Biochemist: The target is the gliding motility-associated C-terminal domain-containing protein from Putridiphycobacter roseus.

Target sequence: MLMTFNLTYHLKLYKRVSACIVLVLLFFSCQKEEIVPNAEIYKDIDIYIPNTITTNTYGNSVFTVEIAITNDSINDFHFIIFNKMKYKVFESFNAYETTWNGQYNNEFVPSDVYTWELNFRLGNGKKKFLAGHVFVLS

Starting binder sequence: SDDDDELERAKNQIDDGVYNMQEFLFNLHKEDGVKSSDLEDLFEMLNKFGRRIRKSKNPEELIKEFLEVLEEFEKELEEVLEEHKKEEKKKKKQ

Structural biologist: All structures and outcomes here are computed predictions, untested by experiment.

Biochemist: How does K30V+F43V alter the way the binder recognises the target?

Structural biologist: Predicted recognition improves, so this mutant becomes the parent. In the binder's second helix, V43 keeps the phenylalanine's contacts with target T52 and T54 but gives up target L137, which binder L39 now meets as the pose shifts. In the first helix, V30 loses the lysine's hydrogen bond to the target S111 backbone. A compact valine may fit the threonines better, though neither edit is tested alone.

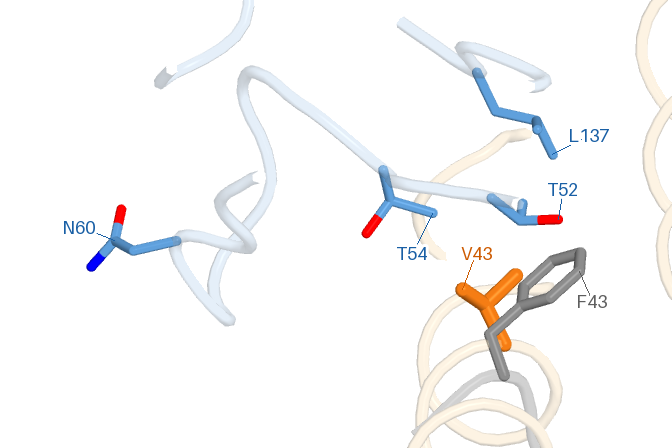
F43V beside target T52, T54 and L137, with the old side chain gray, the new one orange and target residues blue. Each close-up shows one of several predicted models, with close polar atoms joined by dashes; the discussion ignores those that don't recur across predictions.

Biochemist: Judge the V18I+G50K mutant: does predicted binding drop?

Structural biologist: No, it climbs, and both edits carry forward. Glycine in the second helix hardly reaches target Y48, whereas K50 lies against target Y48, P50 and N51. I18, in the first helix, only grazes target N51. Lysine plausibly fills empty space and favors a helix more than glycine does, but the credit belongs to the pair.

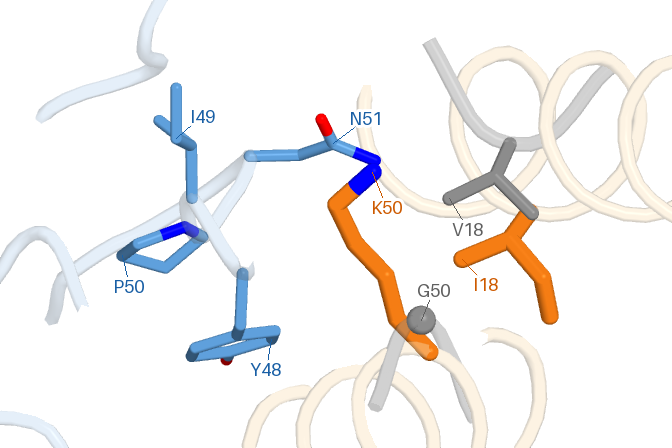
G50K and V18I with target Y48, I49, P50 and N51.

Biochemist: If Q13K+D32P+E40K were the only difference from the parent, would predicted binding remain the same?

Structural biologist: No, it would decrease sharply. The binder's E40 touches target T54 and hydrogen-bonds to T57; K40 trades these for the target's Y58 backbone and G59. Binder position 13 makes only glancing contact, and 32 has no steady partner. Charge reversal at 40 could be responsible, but so could proline disturbing the first helix.

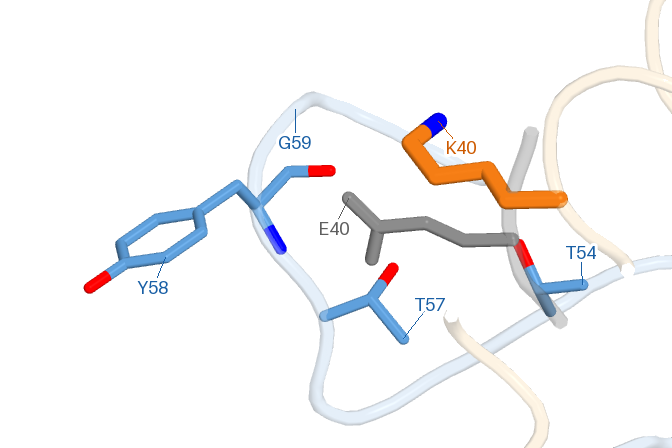
E40K with target T54, T57, Y58 and G59.

Biochemist: Briefly: Y19W+E40Y and predicted binding?

Structural biologist: No real effect, so the parent stays. In the first helix, W19 keeps the tyrosine's contacts with target N51 and F135 and adds H133. Y40 loses the bond to target T57 and only brushes T54 and N60. Either both edits are tolerated, or a gain offsets a loss.

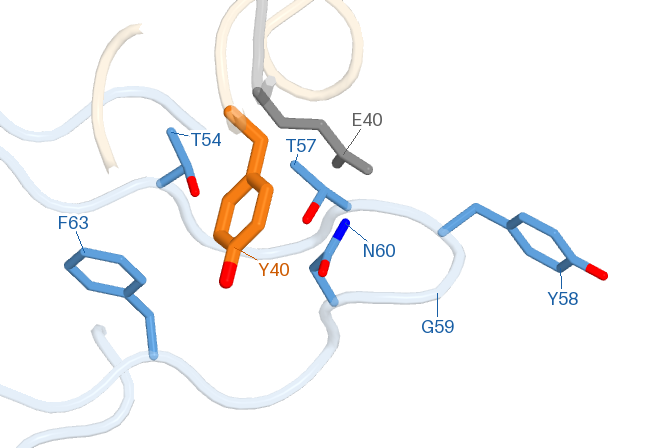
E40Y near target T54, T57 and N60.

Biochemist: How does Y19S+D41S alter recognition?

Structural biologist: Predicted recognition worsens. S19 hydrogen-bonds to target N51 but loses the ring's contact with F135, and binder Q22 and K50 also stop resting against N51. Binder position 41 has no steady partner either way, so I suspect serine is too short to cover the patch beneath 19.

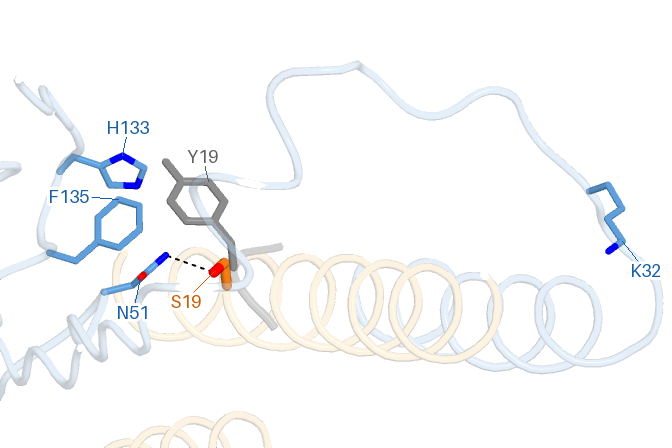
Y19S with target N51, H133 and F135.

Biochemist: Judge D32L+E74W: does predicted binding drop?

Structural biologist: No, it holds steady, and the parent is kept. Binder position 32 still makes no lasting contact. In the third helix, W74 meets target S18 where glutamate met Y14, apparently just exchanging one peripheral contact for another.

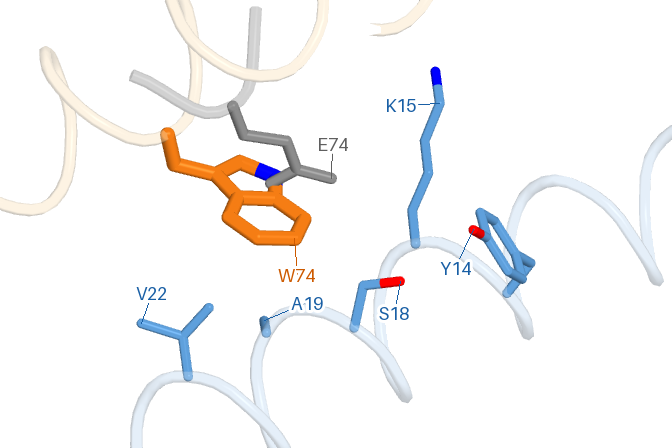
E74W with target Y14 and S18.

Biochemist: With only Y19F+Q22S+V30K changed, would predicted binding remain the same?

Structural biologist: No, it would increase, making this the new parent. F19 keeps target N51 and F135 and adds I35 and H133. S22 gives up glutamine's contacts with target N51 and T52, including a hydrogen bond, and sits against F135. The restored K30 bonds to the target S111 backbone again, and binder R54 reaches target D46 in the shifted pose. Losing the hydroxyl and shortening a neighbour may let the ring settle, though the three contributions can't be separated.

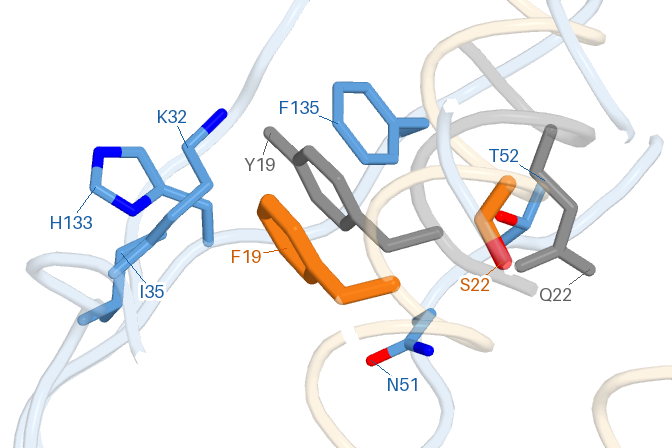
Y19F and Q22S with target I35, N51, T52, H133 and F135.

Biochemist: Briefly: E8Y+R54S and predicted binding?

Structural biologist: Essentially no effect, so neither edit is kept. The binder's R54, in the second helix, forms a salt bridge with target D46, bonds to the I47 backbone and leans on Y48; serine merely skims them. Y8, early in the first helix, picks up target E40. The contacts don't explain why losing so much costs so little.

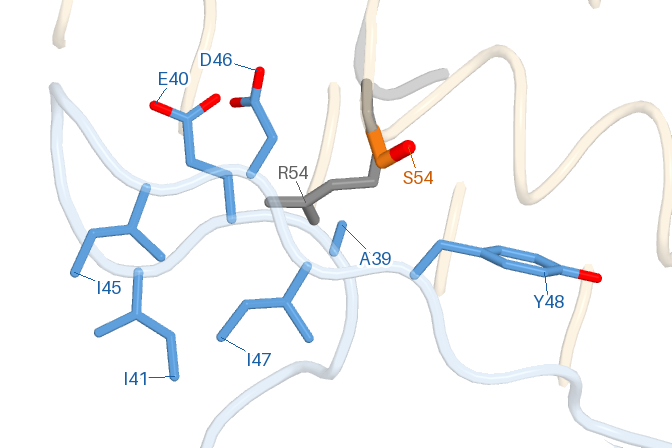
R54S with target D46, I47 and Y48.

Biochemist: How does M21L+E23L alter recognition?

Structural biologist: Predicted recognition is unchanged. In the first helix, L23 touches target F135 just as glutamate does, suggesting that the carbon chain supplies this contact and the charge matters little. L21 gains target V24, while binder R54 loses some of its hold on target I47 and Y48.

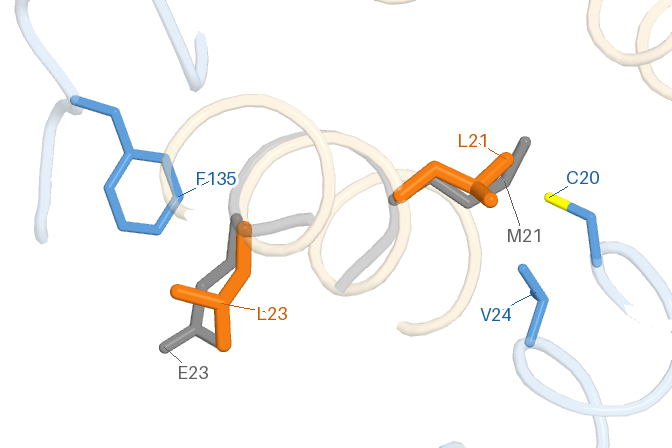
E23L and M21L with target V24 and F135.

Biochemist: Judge N12K+K50R: does predicted binding drop?

Structural biologist: No, it holds steady. R50 lies along target Y48 and N51 like the lysine and bonds to the I49 backbone, so either long, basic side chain seems to fit. K12 loses a faint contact with target I41. The parent stays.

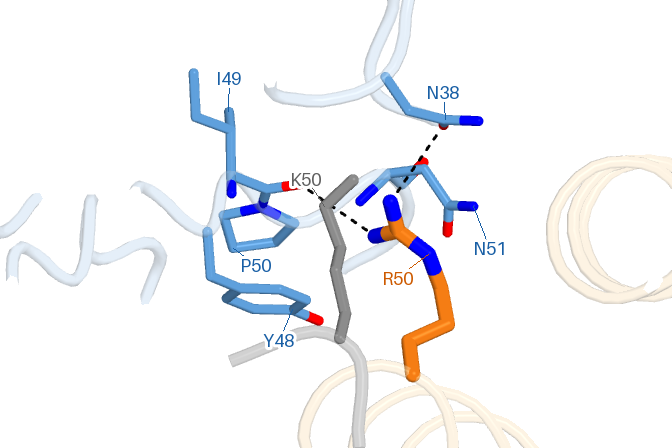
K50R with target Y48, I49 and N51.

Biochemist: If E8L+E82M were the only difference, would predicted binding remain the same?

Structural biologist: Yes, about the same. L8 loses glutamate's light touch on target I41 and Y42, and position 82, in the binder's third helix, has no steady partner before or after. Hydrophobic side chains presumably add little with nothing to bury against.

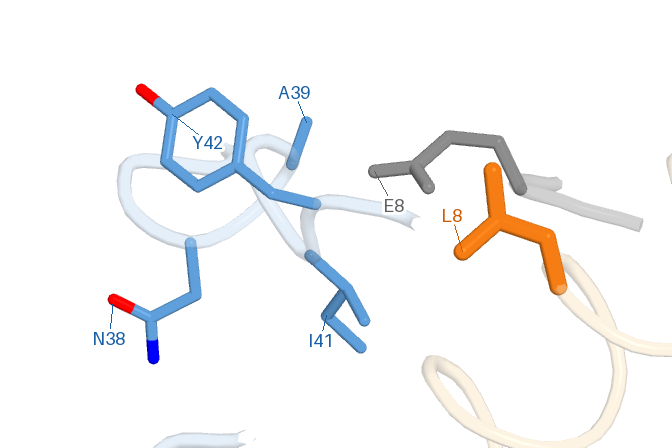
E8L near target I41 and Y42.

Biochemist: Briefly: E8Y+L28D and predicted binding?

Structural biologist: No appreciable effect. Y8 now rests against target I41, Y42 and K43, while binder position 28 stays out of contact. The shifted pose adds a bond from binder N12 to the target I41 backbone but loses one from binder H29 to the S138 backbone. Extra contact at this edge brings no net gain.

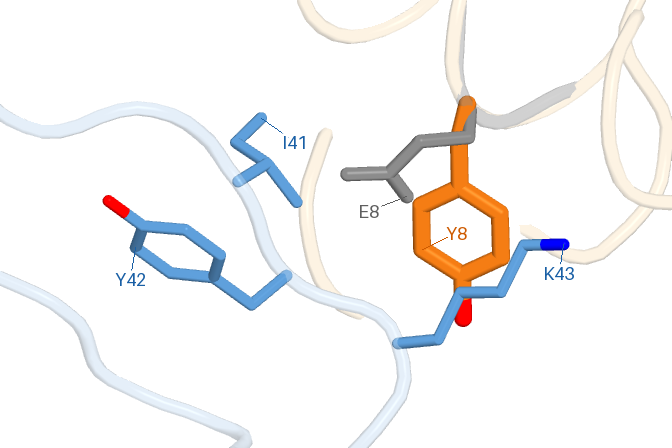
E8Y with target I41, Y42 and K43, the old binder laid onto the new pose.

Biochemist: How does F19E+F66W+L81M alter recognition?

Structural biologist: Predicted recognition is about unchanged, so F19 stays. E19 loses target I35, but hydrogen-bonds to N51 and H133 and still reaches F135, which serine fails to do. Reach may therefore matter more here than a ring. Binder positions 66 and 81, in the third helix, make no steady target contact.

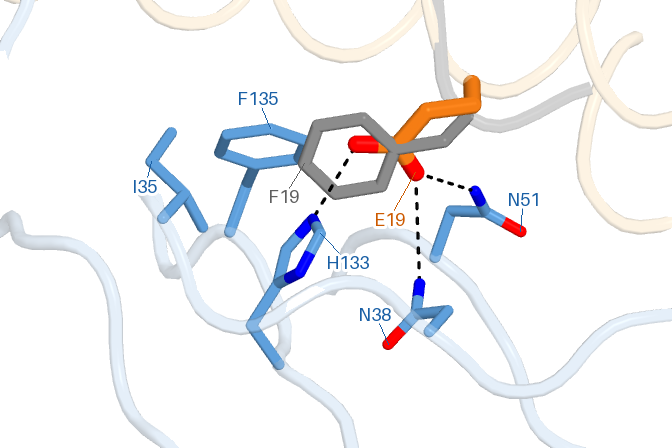
F19E with target I35, N51, H133 and F135.

Biochemist: Judge R9A+L39D+I63E: does predicted binding drop?

Structural biologist: Yes, it drops steeply. The binder's L39 covers target L137, whereas D39 leaves it for a salt bridge with target K15, and binder H29 and K30 lose their bonds to target S111. A charge probably suits this hydrophobic spot poorly. Binder positions 9 and 63 have no steady target partner, but I63E could also destabilise the helical bundle.

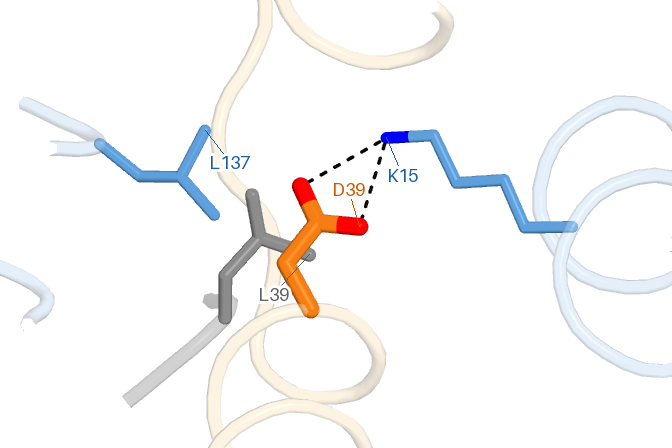
L39D with target K15 and L137.

Biochemist: With only D5E+D15N changed, would predicted binding remain the same?

Structural biologist: Yes, it would stay much as it is. Both are mild edits in the first helix, and neither position holds the target before or after. Binder K50 gains hydrogen bonds to target I49 and N51 while binder R54 lets go of I47, perhaps an even trade.

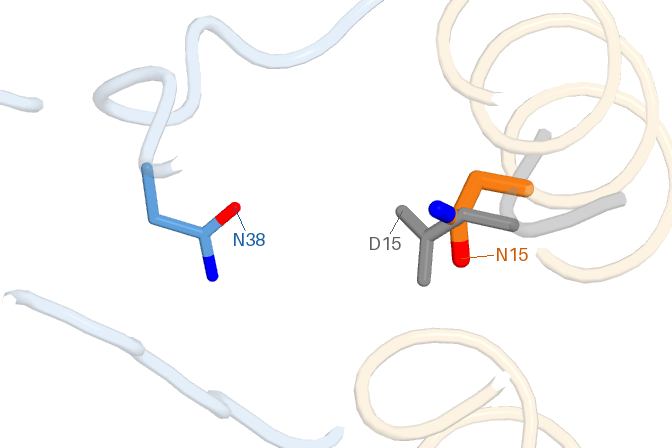
D15N with target N38.

Biochemist: Briefly: E8D+E82R and predicted binding?

Structural biologist: No effect to speak of. D8 touches target K43 in place of I41 and Y42, and R82 finds no steady partner. Binder position 8 appears indifferent to acidic, aliphatic or aromatic side chains.

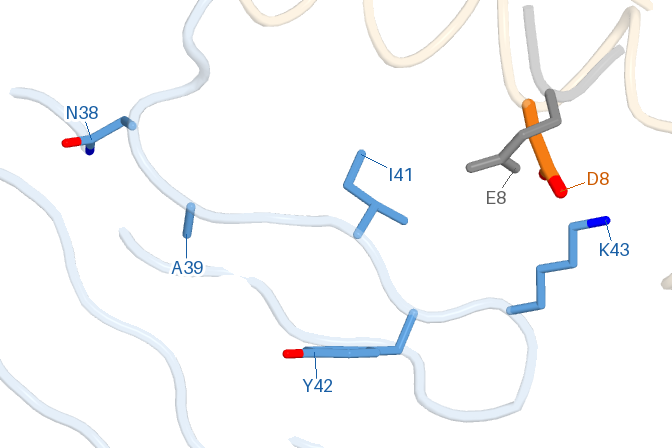
E8D with target I41, Y42 and K43.

Biochemist: How does S22Y+F24L+E82I alter recognition?

Structural biologist: Predicted recognition worsens greatly. Y22 spreads across target N51, T52 and F135, but binder F19 loses N51 and H133, and binder N47 loses its bond to the target T52 backbone. L24 meets target H10, and I82 has no steady contact. I infer that tyrosine crowds its neighbours off the target, though the other edits may contribute.

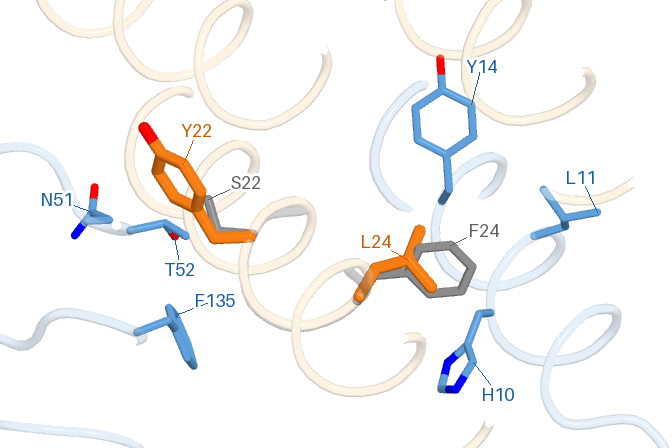
S22Y and F24L with target H10, N51, T52 and F135, the old binder laid onto the new pose.

Biochemist: Which design comes out best overall?

Structural biologist: The parent carrying V18I+Y19F+Q22S+F43V+G50K, with its original K30 restored. It is predicted to bind far better than the starting design, and its modelled interface is confident.

Final sequence: SDDDDELERAKNQIDDGIFNMSEFLFNLHKEDGVKSSDLEDLVEMLNKFKRRIRKSKNPEELIKEFLEVLEEFEKELEEVLEEHKKEEKKKKKQ

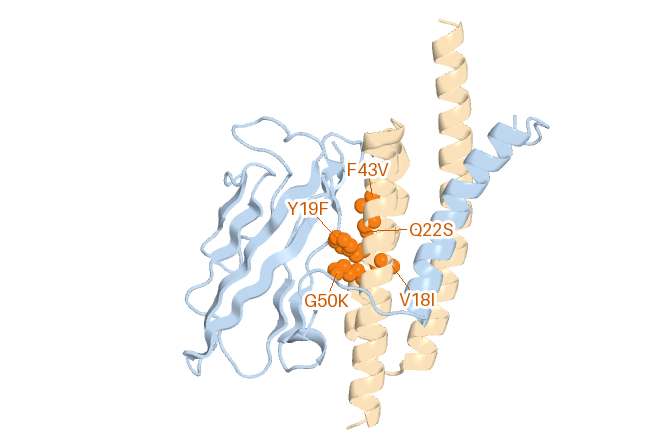
The whole final complex, with the target pale blue, the binder pale orange and side chains that differ from the start as orange spheres.

Biochemist: So what does this target want from a binder?

Structural biologist: The predictions favor two helices covering the target's strands around F135, L137, T52 and Y48. On the binder's first helix, position 19 wants enough length to reach target F135: phenylalanine is in the best design, with tryptophan and glutamate tolerated. A small serine at 22 sits well beside it. Binder F26, never varied, covers target V113, F135 and L137, while binder H29 and K30 hydrogen-bond to target S111.

On the second helix, they favor hydrophobic L39 against target L137, compact V43 over target T52 and T54, and lysine or arginine at 50 along target Y48. Binder N47 bonds to the target T52 backbone, and binder R51 pairs with target E66. Binder E40 and R54 add polar contacts, although each can be replaced without a net predicted loss.

The predictions argue against serine at binder position 19, a bulky ring at 22, acids at 39 and 63, and lysine at 40 together with proline at 32. Each warning comes from combined edits, so the individual culprits remain inferred. Changes at peripheral binder positions such as 8 and 74 offer little predicted gain.